Designing a minibinder against a bacterial glutathione peroxidase

The starting design is a 74-residue helical minibinder that sits against a mostly loop-built surface of a bacterial glutathione peroxidase. Every structure and every effect on binding described here is predicted by computation, not measured.

Target sequence: MKKLLIAALALASMPLLAEDTVHDFKVKNIKGEDIDLSGYKGKVLLIVNVASKCGATPQYDPLQSVHAKYADKGLVVMGFPANNFGGQEPGSDSEIAEFCTSSYSVEFPMFSKVSVKGDDKAPLFSYLTSAQNPDKQGDIGWNFEKFLIGKDGKLIRRFATRTQPDDAEVIAAIEKALAE

Starting binder sequence: QRKYSKEELEEMIEALEKVKEAGLEDFIEDIEEIIAEVKEKMEKGELDDDEADTLAFVVKDSGKALEEVERALQ

Predicted structure:
């Protein structure tokens, strides 16, 4: 018993290894199904914190266009609803899903609403906001930040709210990631 | 390399103070956090262009929300 207790305490006291890729995370899709992101190895991901009632909500149009243009080349756009900014995502997952389909004809994967800031921040977003990248580390500042993930699951680029998903800089980064 | 002058950033902060004072409850907590962070980073010279762009967007987005509320109350 004493040796087993010491071993259990040693295991419990080991620091958690930092996740080094997006592929280490499990999330829920907007239908409530468990999704293991390791299933996206070899894909390029564009992860976006989204909202239905934001001045940036029209970015769903270029997000859908970019998804449609590059899906057969291995891009997956991923929308994560969050109500952390201005109360601009108040609806249920089913209301959000209906909005995305009816208003913007969204076909890319949508996920269950999460927190992207504060004490209840989802683990995926703790990783994304702390991961090394050339653009920015730190908290998400508003709706529609965009995180470009390489085929190896590492964060490549991070784009702010006002950067459009189809801006030349974003497209160039997507095409570069797809070619790697 | 600064996209916005100090005076422009200060005007944006003042615009957010007006939105906060107008009582747009959904924005109040977020605006208070943004104002505090921006002021601190300005004093330290650490505010980057992406953060300033986000501030400019929030000013515009919250200002539109305020205008819509004001119109509805007429």
């Amino acid at each position: 018993m004493k040796k087993l207790l010491i071993a259990a305490l040693a295991l419990a006291s080991m620091p958690l290894l930092a996740e080094d890729t997006v592929h280490d995370f499990k999330v829920k899709n907007i239908k409530g199904e468990d999704i293991d992101l390791s299933g996206y190895k070899g894909k390029v991901l564009l992860i976006v914190n989204v909202a239905s009632k934001c001045g940036a909500t029209p970015q769903y149009d270029p997000l859908q266009s970019v998804h449609a243009k590059y899906a057969d080349k291995g891009l997956v756009v991923m929308g994560f609803p969050a109500n952390n900014f201005g109360g601009q995502e108040p609806g249920s997952d089913s209301e959000i899903a209906e909005f995305c389909t009816s208003s913007y004809s969204v076909e890319f994967p949508m996920f269950s609403k999460v927190s992207v800031k504060g004490d209840d921040k989802a683990p995926l977003f703790s990783y994304l906001t702390s991961a090394q990248n050339p653009d920015k580390q730190g908290d998400i500042g508003w709706n529609f930040e965009k995180f470009l993930i390489g085929k190896d699951g590492k964060l490549i680029r991070r784009f702010a709210t006002r950067t459009q998903p189809d801006d030349a800089e974003v497209i160039a980064a997507i095409e570069k990631a797809l070619a790697e | 390399q600064r996209k916005y002058s100090k005076e422009e950033l200060e005007e944006m902060i003042e615009a957010l103070e007006k939105v906060k004072e107008a009582g747009l409850e959904d924005f109040i907590e977020d605006i208070e956090e943004i104002i505090a962070e921006v002021k601190e980073k300005m004093e330290k010279g650490e505010l980057d262009d992406d953060e300033a762009d986000t501030l400019a967007f929030v000013v515009k987005d919250s200002g539109k929300a305020l205008e819509e509320v004001e119109r509805a109350l007429q």

Helices 2 and 3 of the binder form the interface. Binder residues F27, D30, I34, F57 and V58 gather around the target's W142, and F57 also lies against target C54, G55, A56, T161 and R162. Binder D30 and E33 form salt bridges with target K117. D30 also hydrogen-bonds to the backbone of target G86, and binder D61 to the backbone of target G55 and to Q88. Near the start of helix 3, binder D50 rests on target A160, E51 pairs with target K136, and T54 lies against target G141.

Trial 1. K3R/K39R/G63V ranks better than the start and becomes the current lead. These binder positions, in the opening loop, helix 2 and helix 3, hold no lasting contact with the target before or after. Replacing a flexible glycine may steady helix 3, but the contacts do not explain the gain, and no single replacement can be credited.

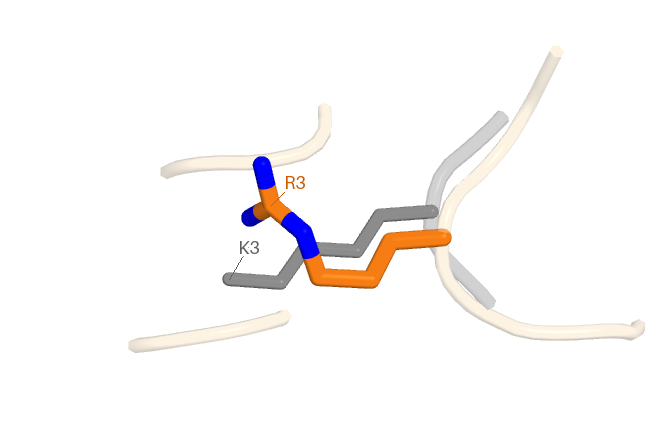
K3R, with no target residue near enough to draw; close-ups show the old side chain in gray, the new one in orange and target residues in blue. Only one of the repeated predictions is pictured each time, with dashes for its possible hydrogen bonds; a bond that most other predictions lack is treated as absent in the text.

Trial 2. With D50E/L73A, both in helix 3, the modelled interaction gets stronger, and the pair is carried forward. Binder E50 rests on target A160 as the aspartate did, position 73 makes no persistent contact, and binder E51 loses its salt bridge to target K136. Nothing here accounts for the improvement.

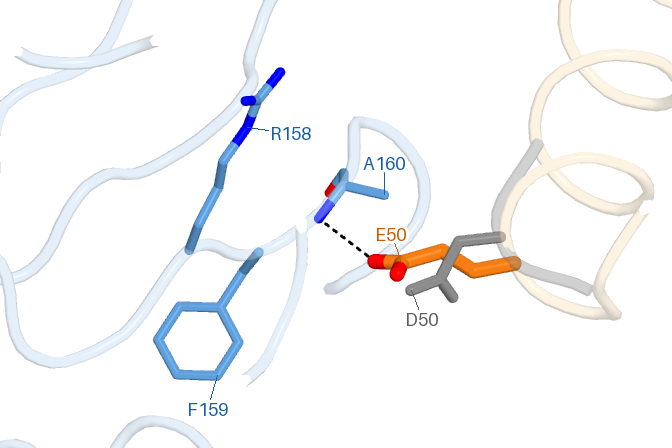
D50E beside target R158, F159 and A160.

Trial 3. The reversal E50D is predicted to be harmless but no real help, so the current lead keeps E50. Either acid lies against target A160, and the bridge from binder E51 to target K136 returns. Since the length of the acid matters little, the previous gain probably owes more to L73A.

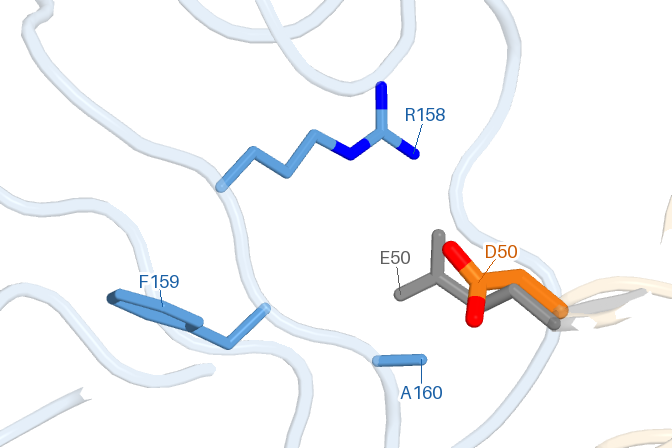
E50D beside target R158, F159 and A160.

Trial 4. F27M/V58W ranks far worse and is dropped. In the current lead, F27 on binder helix 2 touches target G86 and W142, while V58 on helix 3 meets the same tryptophan. The variant cannot be placed reliably, so its contacts are unknown. Losing a flat aromatic ring, crowding a valine's space with a much larger side chain, or both may spoil the fit around W142.

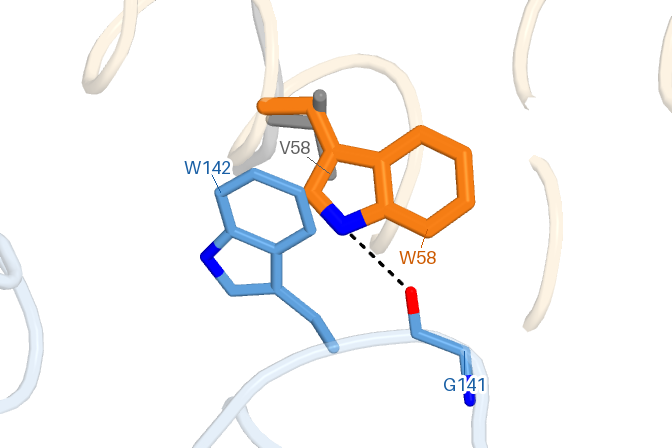
V58W with target G141 and W142.

Trial 5. D53V/F57R, in helix 3, is computed to be very unfavorable and is not kept. Binder D53 only grazes target R162, whereas F57 covers target C54, G55, A56, W142 and T161. No dependable arrangement emerges for the variant. A charged arginine in that largely nonpolar patch is the likelier cause, though it is not tested alone.

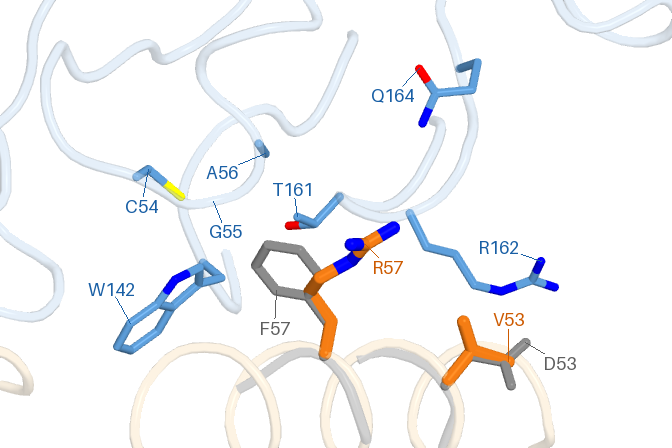
F57R and D53V laid onto the earlier design's pose, with target C54, G55, A56, W142, T161 and R162.

Trial 6. E50F makes the modelled interaction much stronger and joins the current lead. Where the glutamate reached only target A160, the phenylalanine lies against K136, E145, R158, F159 and A160. Binder D48 also gains a salt bridge to target K136, and E51 settles against that lysine, although binder K41 brings a like charge near it. The broader packing probably explains the gain: even charged residues have nonpolar stems on which a ring can rest.

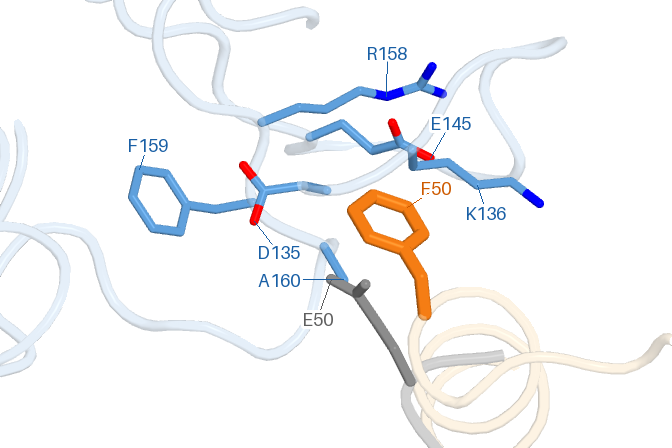
E50F among target D135, K136, E145, R158, F159 and A160.

Trial 7. K41E/D61E is predicted to be very harmful and is discarded, with no trustworthy placement on the target. Reversing the charge of binder K41 in helix 2 should in principle ease repulsion from target K136. Suspicion therefore falls on binder D61 in helix 3, which in the current lead hydrogen-bonds to target Q88, W142 and the G55 backbone. One extra methylene could misalign this network, but the two replacements are not separated.

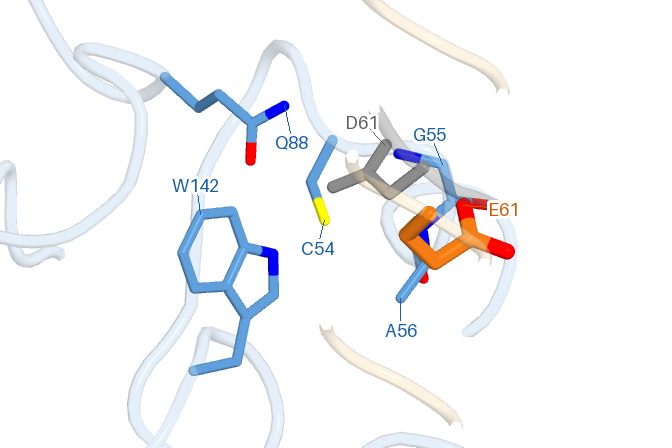
D61E laid onto the earlier design's pose, with target C54, G55, A56, Q88 and W142.

Trial 8. K20L/F50E/T54I ranks about the same, and the current lead stands. Binder E50 trades the ring's broad packing for a salt bridge to target K136, still touching A160 but lying near the like-charged E145. Binder I54 rests on target G141 as threonine did, and position 20 in helix 1 has no lasting contact. Binder Y4 loses a hydrogen bond to target R162 as R3 moves against that arginine, and binder I34 leaves target W142. Although binder K41 is no longer near target K136, the contacts do not readily explain the even result.

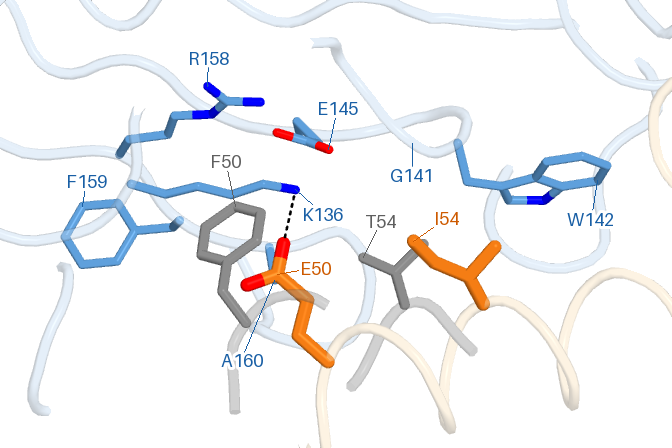
F50E and T54I with target K136, G141, W142, E145, R158, F159 and A160.

Trial 9. Under Y4F/E33Q/I34E the modelled interaction gets much weaker, and none of the three is kept. Each removes a contact. Without its hydroxyl, binder loop residue 4 no longer hydrogen-bonds to target R162. In helix 2, neutral Q33 merely brushes target K117 where there was a salt bridge, and E34 gives up the isoleucine's packing against target W142. Any of these losses could contribute.

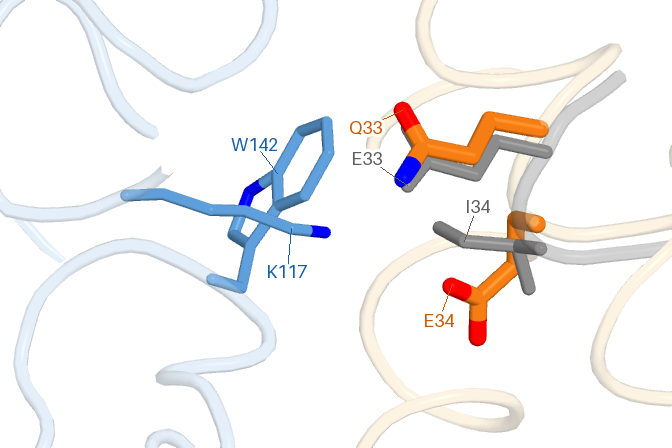
E33Q and I34E with target K117 and W142.

Trial 10. I34E alone ranks far worse and is rejected. The binder's isoleucine lies against target W142, while the glutamate only skims G141. A carboxylate prefers water and is presumably a poor substitute beside the indole ring. This replacement could suffice for the loss in trial 9, though that does not clear the other two.

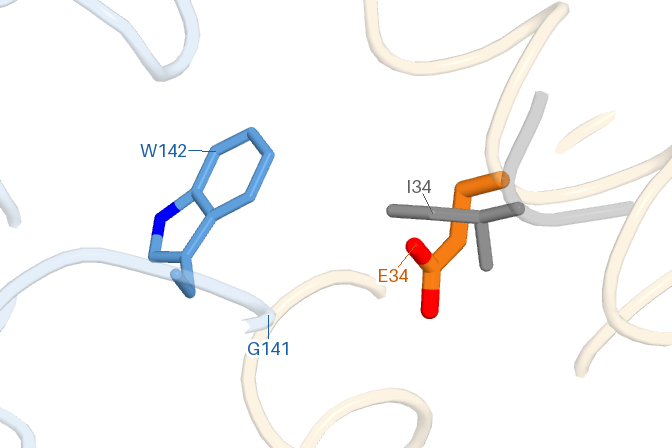
I34E with target G141 and W142.

Trial 11. F50E/T54I is computed to be very unfavorable and is set aside. Binder E50 pairs with target K136 but sits near E145, and the packing on R158, F159 and A160 is gone. The binder shifts: I54 now touches target W142 as well as G141, while F27 and D30 lose that tryptophan and Y4 loses target R162. Only K20L separates this variant from trial 8, so it appears to offset the damage there, for reasons the contacts do not reveal.

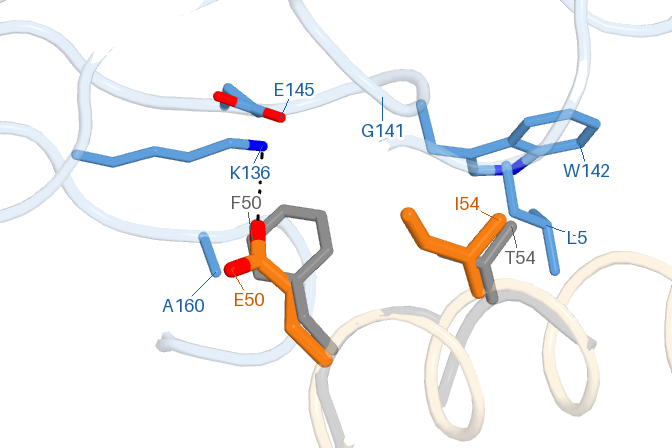
F50E and T54I, with the old binder laid onto the new pose, near target L5, K136, G141, W142, E145 and A160.

Trial 12. D26N/E51R is predicted to be helpful, and both replacements enter the current lead. Binder position 26 in helix 2 has only glancing contact with target G86 and G87, before and after. In helix 3, R51 gives up the salt bridge to target K136 and hydrogen-bonds to the backbone of target D139, while binder D48 gains packing against K136. These new contacts may outweigh the arginine's closeness to the positive K136 and R158, but a contribution from D26N cannot be excluded.

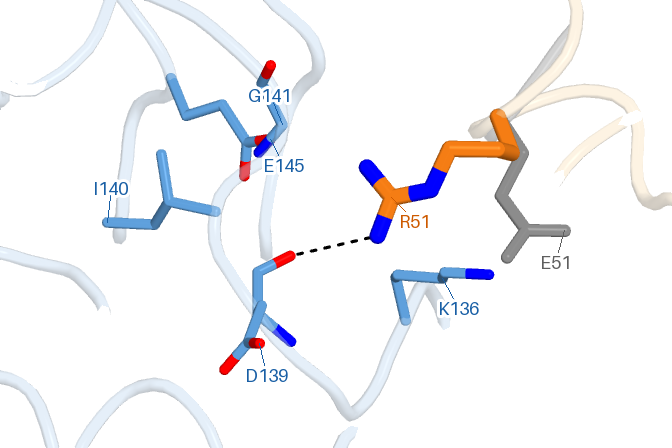
E51R with target K136, D139, I140, G141 and E145.

Trial 13. E33K/F50H/D61Q ranks far worse, yields no reliable pose and is dropped. Binder K33 would face target K117 with a like charge in place of a salt bridge. H50 offers a smaller, more polar ring to the patch around target F159, and Q61 changes both length and charge in the network with target G55, Q88 and W142. All three are plausible causes.

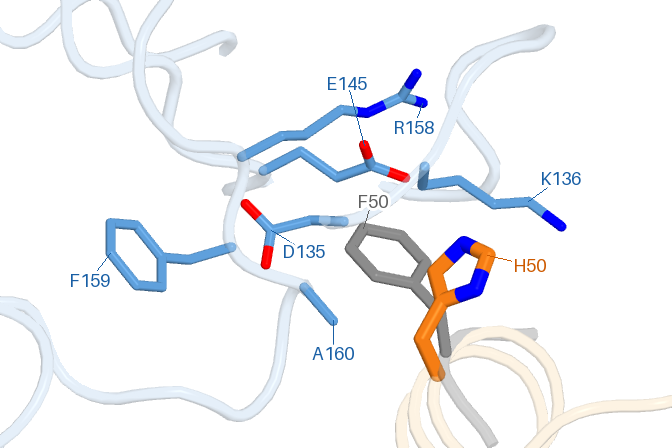
F50H laid onto the earlier design's pose, with target D135, K136, E145, R158, F159 and A160.

Trial 14. T54I/E67A, in helix 3, weakens the modelled interaction and is not carried forward. Binder residue 54 stays against target G141, and residue 67 has no persistent contact in either form. Binder F27 loses its contact with target Q88, which may reflect a small change in seating.

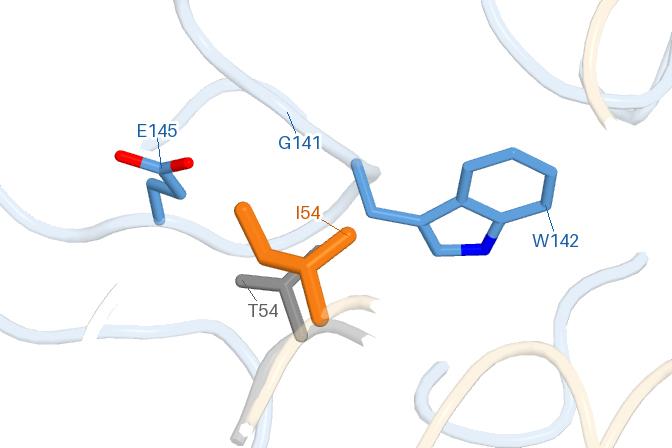
T54I with target G141, W142 and E145.

Trial 15. T54I by itself is predicted to be very harmful, so threonine stays. The isoleucine still meets target G141, but binder R51 loses its hydrogen bond to the target D139 backbone and is no longer near R158. The larger, wholly nonpolar side chain may sit less well against this loop. The cost depends on context, since the loss is milder alongside E67A and absent in the combination of trial 8.

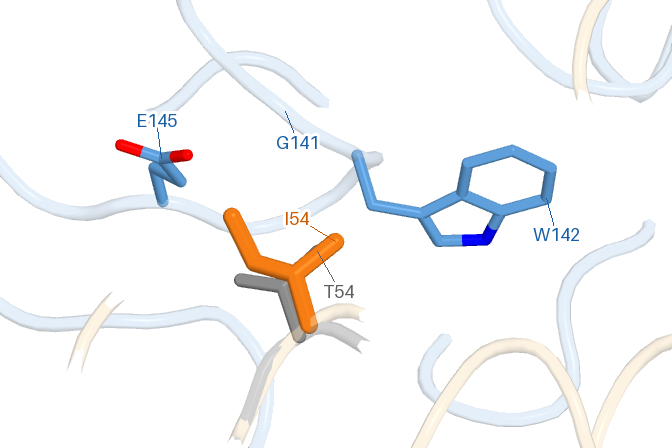
T54I beside target G141, W142 and E145.

Trial 16. E29K/I34N/F50E is computed to be very unfavorable, leaving the current lead unchanged. The variant has no credible placement. Binder E29 in helix 2 has no stable contact to lose, but I34 rests on target W142 and F50 on the patch around target F159. Making both of these polar probably explains the loss, in line with trials 10 and 11.

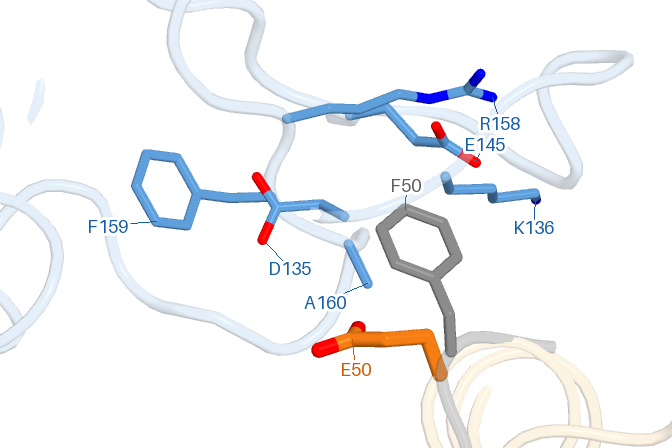
F50E laid onto no specified pose is shown with target D135, K136, E145, R158, F159 and A160.

The best design overall is that of trial 12, which carries K3R/D26N/K39R/D50F/E51R/G63V/L73A relative to the start. It ranks far better than the starting design, and its interface is predicted with confidence.

Final binder sequence: QRRYSKEELEEMIEALEKVKEAGLENFIEDIEEIIAEVREKMEKGELDDFRADTLAFVVKDSVKALEEVERAAQ

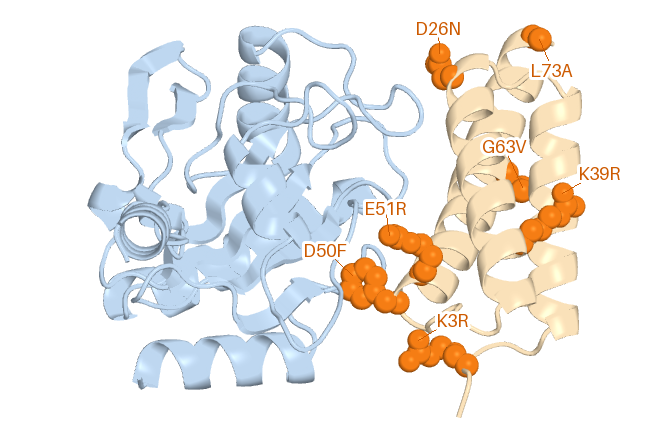
The final complex, with the target in pale blue, the binder in pale orange and the side chains that differ from the start as orange spheres.

For this target, the predictions favor a nonpolar cluster around its W142: phenylalanines at binder positions 27 and 57, isoleucine at 34 and a compact valine at 58. They also favor phenylalanine at binder position 50, spread over target K136, E145 and R158 to A160, and threonine at 54 against target G141. Single replacements support the choices at 34, 50 and 54, while the others rest on contacts and combined changes.

Around this packing, the favored design keeps binder D30 and D61 hydrogen-bonded to the target's loops, R51 reaching the backbone of target D139, and Y4 bonded to target R162. Acids at binder positions 33, 48 and 53 pair with target K117, K136 and R162, respectively. The predictions argue against charge or added bulk in the cluster around W142 and, in most settings tried, against an acid at 50 or isoleucine at 54. More tentatively, they disfavor a side chain longer than aspartate at 61.